# Redesigning a Minibinder against the Ribonuclease P Protein Component

The target is the ribonuclease P protein component from Gammaproteobacteria.

Target sequence: MDGFGFSKQLRLNTPKDYQRVFNDVQLKSGEKAFLCLAKANDLAYPRLGLIAPKKHLKLAVDRNRVKRIVRDSFRLNQHDLVGLDIVVLVRSKYLKELSSQRQLALLEGHWSRLISKFSQRELEFKG

Starting minibinder: QNELEEMLRFLRELLEFFEDEDEFFVDDDDDDGYDPEFIKALIAGMVSFLAKFFREFLAFRAKQ

Structure prediction before any mutation:
Amino acid sequence: MDGFGFSKQLRLNTPKDYQRVFNDVQLKSGEKAFLCLAKANDLAYPRLGLIAPKKHLKLAVDRNRVKRIVRDSFRLNQHDLVGLDIVVLVRSKYLKELSSQRQLALLEGHWSRLISKFSQRELEFKG
Amino acid sequence: QNELEEMLRFLRELLEFFEDEDEFFVDDDDDDGYDPEFIKALIAGMVSFLAKFFREFLAFRAKQ
């Protein structure tokens, strides 16, 4: 057991989980290697889904690396992302241009933009 | 203006996401946890969103 693991609770696990996001995208953030789609959920935690084409990630080690980068970034920011279901579309074509540090920096920017937009949206609906 | 340009950029990037693909994968505990019907359903959902977003873009552009 590790205290920093990525549990199934924090993951979109079924087609219906993903479909709920696609059918009602409320927040978007896109830049280079990542396009993020999100909606509010009614949970006390955030959830993450990831979809990527295999075309530029033919080796399993490369697919597992991008999964780990996104999972780790999400997990480390999970307390700020509470209330969001997020699907990350990975544009694998652009990953080869980016170091792991740059991929993490892009993801941090995406989380920040989603958090900011979510907070603003909640304020407007309460008015 | 800037919002319209951002919407167009996002739309272009979303369309490009589909152009080069022949297979997709998702994040799961093992790579074989989902069947082809699951992936097919996800692609259909993404295409539906793309169509909706494109209509929103056209509506926004018409108001500018």

Every structure and every ranking described here was computed; nothing was measured in the laboratory.

## Round 1: E to Q at position 16, D to N at position 27, M to R at position 46

These three substitutions were made together in the starting design, and the triple variant ranks far worse in the prediction, so the starting design remained the current lead. In that design, the binder's E16, on helix 1, forms salt bridges with the target's R91 and K93 and a hydrogen bond with Y94. Q16 kept only a slight contact with R91. In the loop, D27 pairs backbone to backbone with the target's L50 and forms a salt bridge with R71. N27 kept the backbone pairing and gained side-chain hydrogen bonds to Y18 and to the backbone of L48, but lost R71. On helix 2, M46 lies against the target's F22, I51 and L89, whereas R46 found no lasting partner. A likely reason for the drop is charge: two acids facing basic residues were neutralized, and a positive charge was placed in a greasy patch. The round cannot divide the blame among the three.

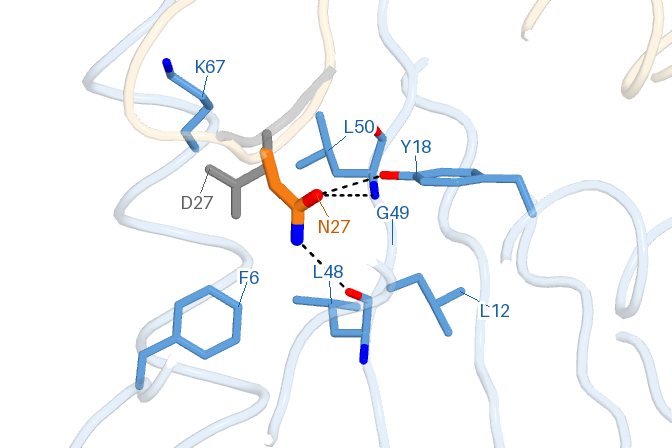
D to N at position 27, near the target's Y18, L48 and L50, with the old side chain in gray, the new one in orange and the target's residues in blue. Dashes in these pictures mark polar contacts in a single prediction; the description keeps to bonds found in a majority of the models.

## Round 2: D to E at position 28

This single substitution is predicted to be harmless, ranking about level with the current lead, which stayed in place. D28 sits in the loop, where it forms a salt bridge with the target's K67. E28 carries the same charge on a longer side chain, yet it made only light contact with R11, K67 and R71. The binder's D31 still formed its own salt bridge with K67, which may be why the loss cost so little.

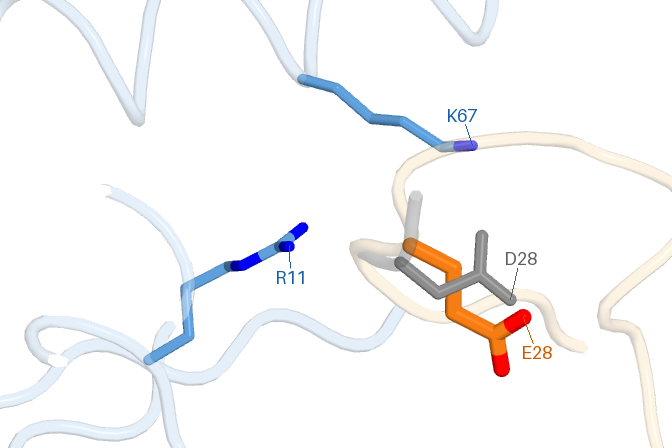
D to E at position 28, with the target's R11 and K67.

## Round 3: E to S at position 21

Replacing this loop residue left the predicted ranking essentially unchanged, and the lead was kept. E21 lies at the edge of the interface and makes only slight contact with the target's P53. The smaller, uncharged S21 settled against the same proline. Since E21 had no salt bridge to lose, its charge probably contributed little here.

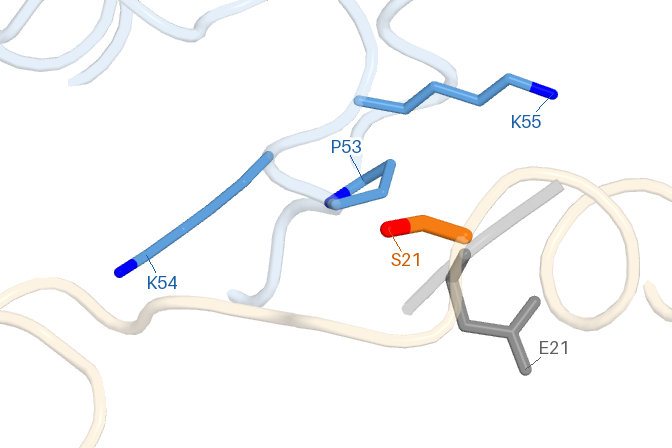
E to S at position 21, with the target's P53, K54 and K55.

## Round 4: E to Y at position 13, F to A at position 38, M to D at position 46

The combination is much less likely to bind, by the model, and the lead did not change. In the lead, E13 on helix 1 touches the target's L35 and forms a salt bridge with R91. On helix 2, F38 covers T14, P15 and Y18, while M46 sits against F22, I51 and L89. The prediction did not place the variant reliably on the target, so there are no new contacts to compare. One plausible contributor is the negative charge of D46, which would face a largely hydrophobic patch, but the other two substitutions may matter as much.

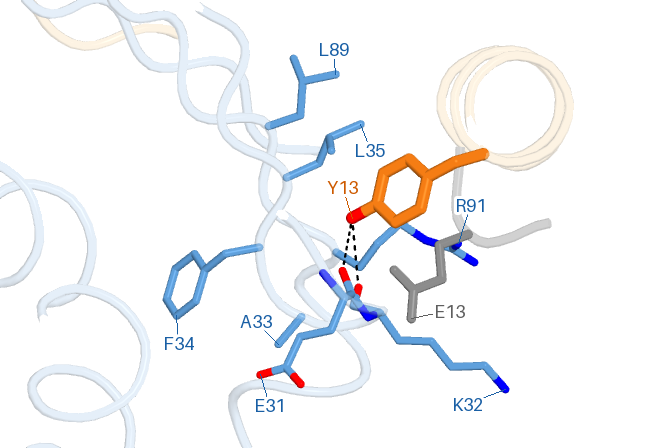
E to Y at position 13, near the target's E31, L35 and R91.

## Round 5: L to K at position 14, M to L at position 46, F to D at position 53

This trio comes out far behind in the prediction, and the lead stood. L14, on helix 1, rests against the target's L35; K14 hardly reached it. On helix 2, L46 held on to F22 and L89 but gave up I51, and D53 exchanged the contact of F53 with K28 for a salt bridge to the same lysine. Nearby, the binder's F10 lost G30 and L37, and E13 lost L35. Placing a charged lysine beside a leucine probably hurt, though the effect of position 14 was not isolated.

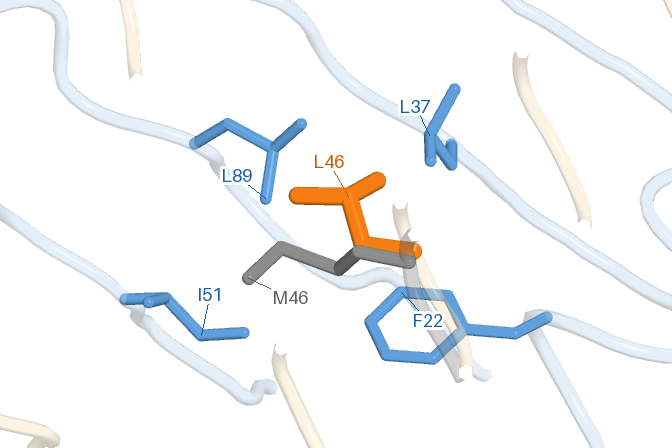
M to L at position 46, with the target's F22, L37, I51 and L89.

## Round 6: E to M at position 13

This substitution, made alone, is predicted to be helpful: the variant ranks better than the lead and replaced it, so M13 was carried forward. E13 had touched the target's L35 and R91 and formed a salt bridge with R91. M13 gave up that salt bridge but kept contact with both residues and extended over G30 and E31. The inference is that a long, uncharged side chain gains more from this broader contact than the acid did from its one charge pair.

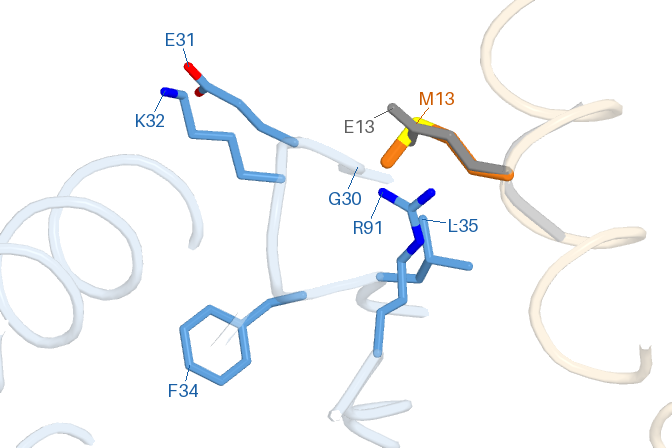
E to M at position 13, with the target's G30, E31, L35 and R91.

## Round 7: F to Y at position 25

With M13 in place, this substitution is expected to give a weaker binder, and the lead was retained. F25 sits on the binder's strand, paired backbone to backbone with the target's A52, its ring surrounded by A52, P53, K54, L57, R63 and K67. Y25 kept the backbone pairing but lost contact with P53, L57 and K67. The two side chains differ only by a hydroxyl group, so its polarity is the probable cause: it seems to suit this partly greasy pocket poorly.

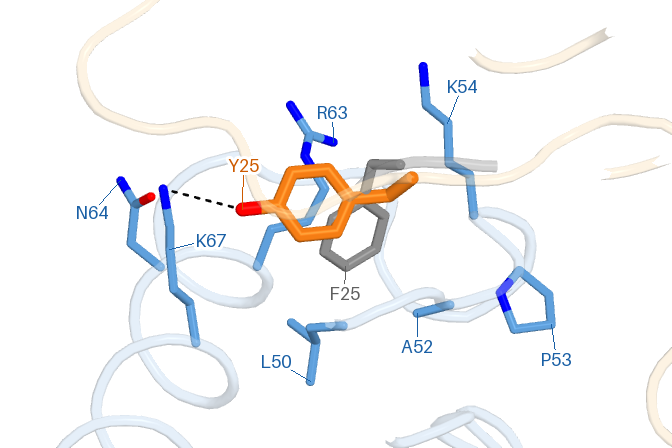
F to Y at position 25, with the target's A52, P53, K54, R63 and K67.

## Round 8: D to E at position 20

The longer acid neither helps nor hurts in the prediction, and the lead carried on unchanged. D20, in the loop after helix 1, has no lasting contact with the target. E20 reached K55 and formed a salt bridge with it. An added contact does not guarantee a better ranking; a single charge pair at the edge of an interface may add little.

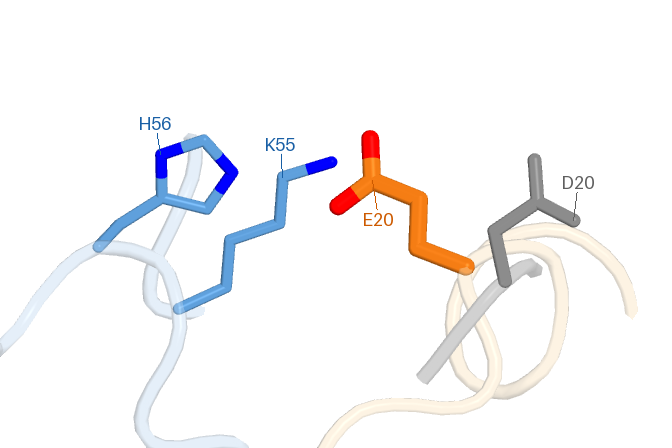
D to E at position 20, with the target's K55 and H56.

## Round 9: D to E at position 20, D to E at position 27, M to L at position 46

Taken together, these substitutions rank about the same as the lead, which was not replaced. This time E20 formed a hydrogen bond with the target's H56. E27 preserved both the backbone pairing with L50 and the salt bridge with R71, and added a salt bridge with R11, while the binder's D29 lost its own bridge to R11. L46 again covered F22 and L89 without I51. The level result fits the conservative nature of the changes: both acids stayed acidic, and the hydrophobic residue stayed hydrophobic.

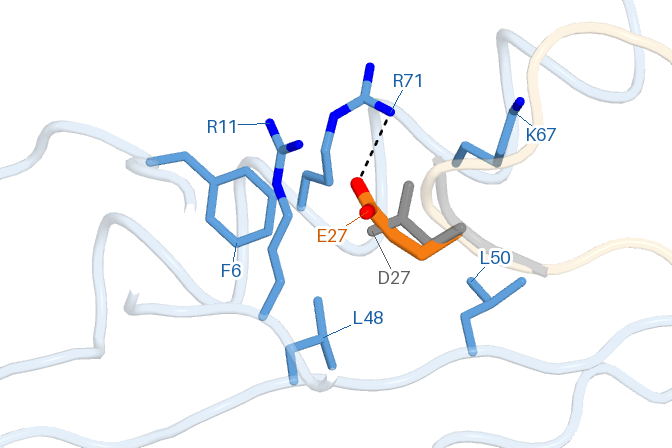
D to E at position 27, near the target's F6, R11, L50 and R71.

## Round 10: A to L at position 41

Enlarging this side chain made no real difference to the predicted ranking, so the lead was left as it was. A41 lies on helix 2, where it lightly touches the target's P15 and Q19. L41 made firmer contact with P15 but no longer reached Q19. The extra bulk was evidently tolerated, but the contacts do not show why it brought no gain.

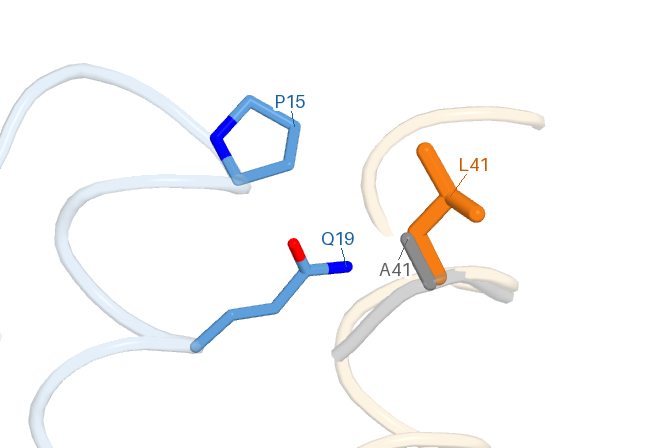
A to L at position 41, with the target's P15 and Q19.

## Round 11: E to R at position 21, F to S at position 24, V to M at position 26

The variant carrying all three falls behind in the prediction, and the lead held. F24, on the binder's strand, covers the target's I51, A52 and P53; S24 lost all of that and made a backbone pairing with K54 instead. M26 took over the backbone pairing with A52 that had belonged to F25, and E23 lost its pairing with K54. R21 had no lasting contact. The small, polar serine probably could not replace the broad ring of F24, but the altered strand pairing leaves the contributions entangled.

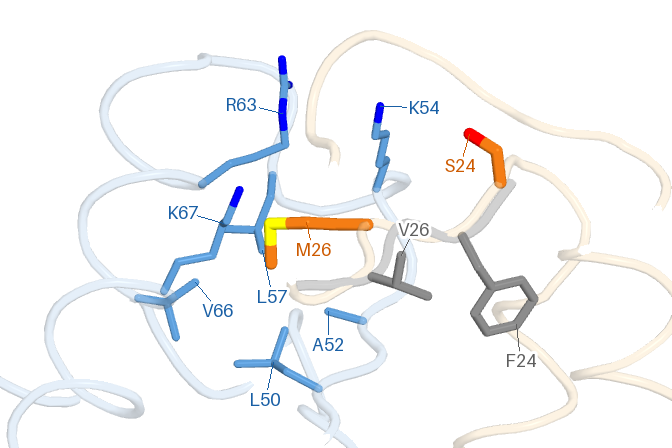
V to M at position 26 and F to S at position 24, near the target's A52, K54, R63 and K67.

## Round 12: L to V at position 42, G to A at position 45, M to L at position 46

This helix 2 combination comes out ahead in the prediction and became the current lead, so V42, A45 and L46 joined M13. V42 kept the target's P15, Y18 and I51 but let go of F22. A45 made contact with Q19 and F22, where G45 had offered almost nothing. L46 kept F22 and L89 and gave up I51. Elsewhere, the binder's F38 gained N13, and A41 gained P15. A reasonable inference is that the small hydrophobic side chain of A45 helps fill space beside F22, but no variant separates its effect from those of its two companions.

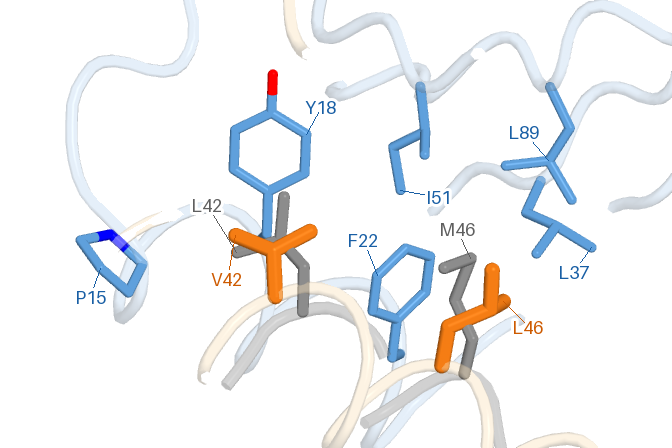
L to V at position 42 and M to L at position 46, with the target's P15, Y18, F22, I51 and L89.

## Round 13: D to T at position 28

Removing the charge from this loop position is predicted to be harmless, and the lead stayed put. D28 forms a salt bridge with the target's K67, and its backbone hydrogen-bonds to R71. T28 lost both, keeping only a faint contact with R71. As in the earlier change to E, the binder's D31 still held K67, which may make the charge at position 28 dispensable.

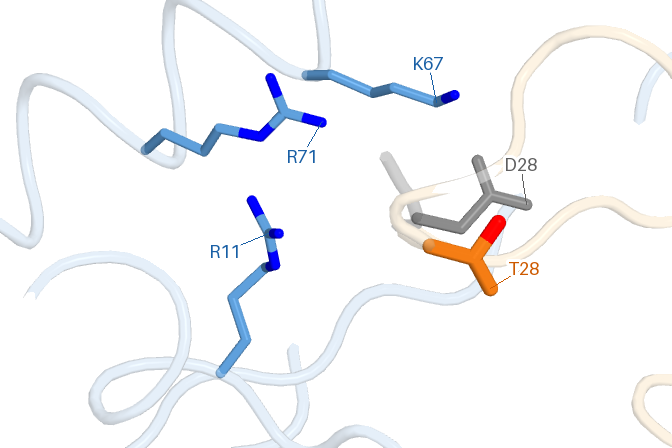
D to T at position 28, with the target's R11, K67 and R71.

## Round 14: F to L at position 24, L to I at position 46, F to L at position 49

With these three in place, the design is expected to be a far weaker binder, and the lead was kept. L24 still touched the target's I51 and P53 but lost A52. On helix 2, I46 kept F22 and lost L89, while L49 kept V25 and lost F22 and L37. Leucine is smaller than phenylalanine and has no aromatic ring, so two positions probably covered the target less fully. How much each substitution cost is unknown.

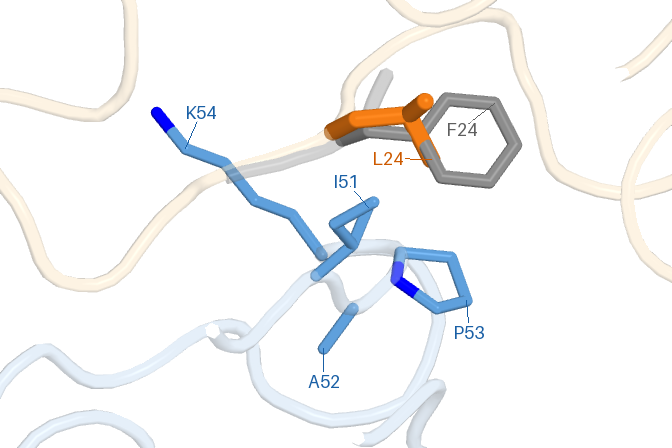
F to L at position 24, with the target's I51, A52, P53 and K54.

## Round 15: F to M at position 17, E to D at position 21, F to V at position 49

This set ranks worse than the lead, which therefore did not change. F17, on helix 1, spans the target's I51, A52, P53, L89 and V90. M17 kept P53, L89 and V90 and gained R91, but lost I51 and A52. V49 kept only F22, losing V25 and L37, and D21 lost its contacts with P53 and K55. Valine's small size probably left the surface around position 49 less well covered, though the other two changes could share the cost.

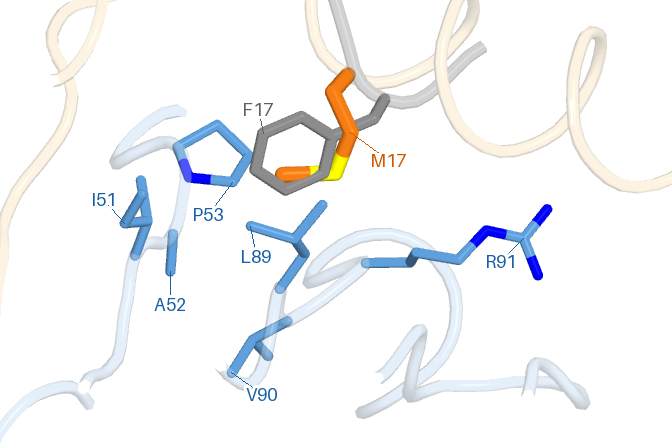
F to M at position 17, with the target's I51, A52, P53, L89, V90 and R91.

## Round 16: E to D at position 23

Shortening this acid left the predicted ranking about where it was, and the lead was not replaced. E23 sits just before the binder's strand, paired backbone to backbone with the target's K54 and resting against it. D23 did the same. The binder's D29 lost a salt bridge with K8, without visible consequence. Keeping both the charge and the backbone pairing probably explains the tie.

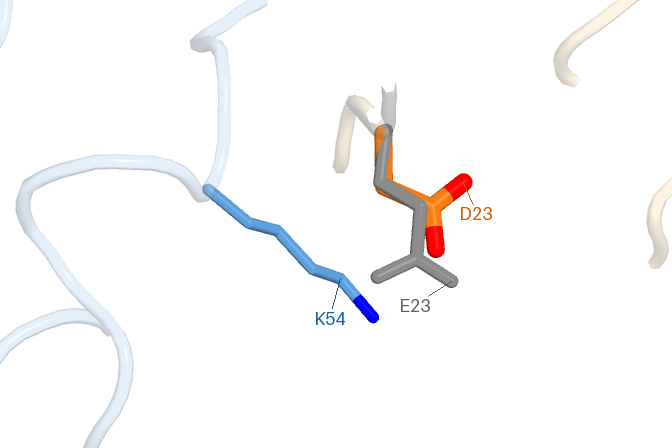
E to D at position 23, with the target's K54.

## The Final Design

The best design overall is the lead from round 12, carrying M13, V42, A45 and L46. It ranks far better than the starting design in the prediction.

Final minibinder: QNELEEMLRFLRMLLEFFEDEDEFFVDDDDDDGYDPEFIKAVIAALVSFLAKFFREFLAFRAKQ

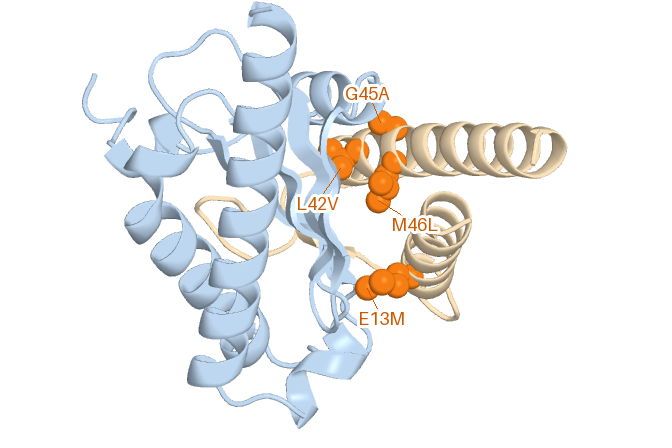
The whole final complex, with the target in pale blue, the binder in pale orange, and the side chains changed from the start, at positions 13, 42, 45 and 46, as orange spheres.

## What This Target Wants from a Binder

The predictions favor a hydrophobic core framed by acids. On the binder's strand, F25 is the best-supported choice, since Y alone ranked worse. F17, F24 and F49 also appear to want large aromatic side chains: every smaller replacement tried there fell behind, though always in company with other changes.

On helix 1, position 13 favors a long, uncharged side chain such as M, which ranked better on its own. L14 probably should stay hydrophobic beside the target's L35. On helix 2, position 46 suits M or L; the variants with R or D there ranked far worse, but neither was tested alone. V42 and A45 are supported only as part of a winning combination.

Around this core, the target offers basic residues. E16, facing R91 and K93, and D27, facing R71, are sensible acids to keep, and E also appears acceptable at position 27. Not every acid matters equally: position 28 tolerated both E and T, and position 21 tolerated S.

The predictions therefore advise against placing charge in the greasy patch around F22 and L89, shrinking the large aromatics, or spending effort on extra charge pairs at the rim.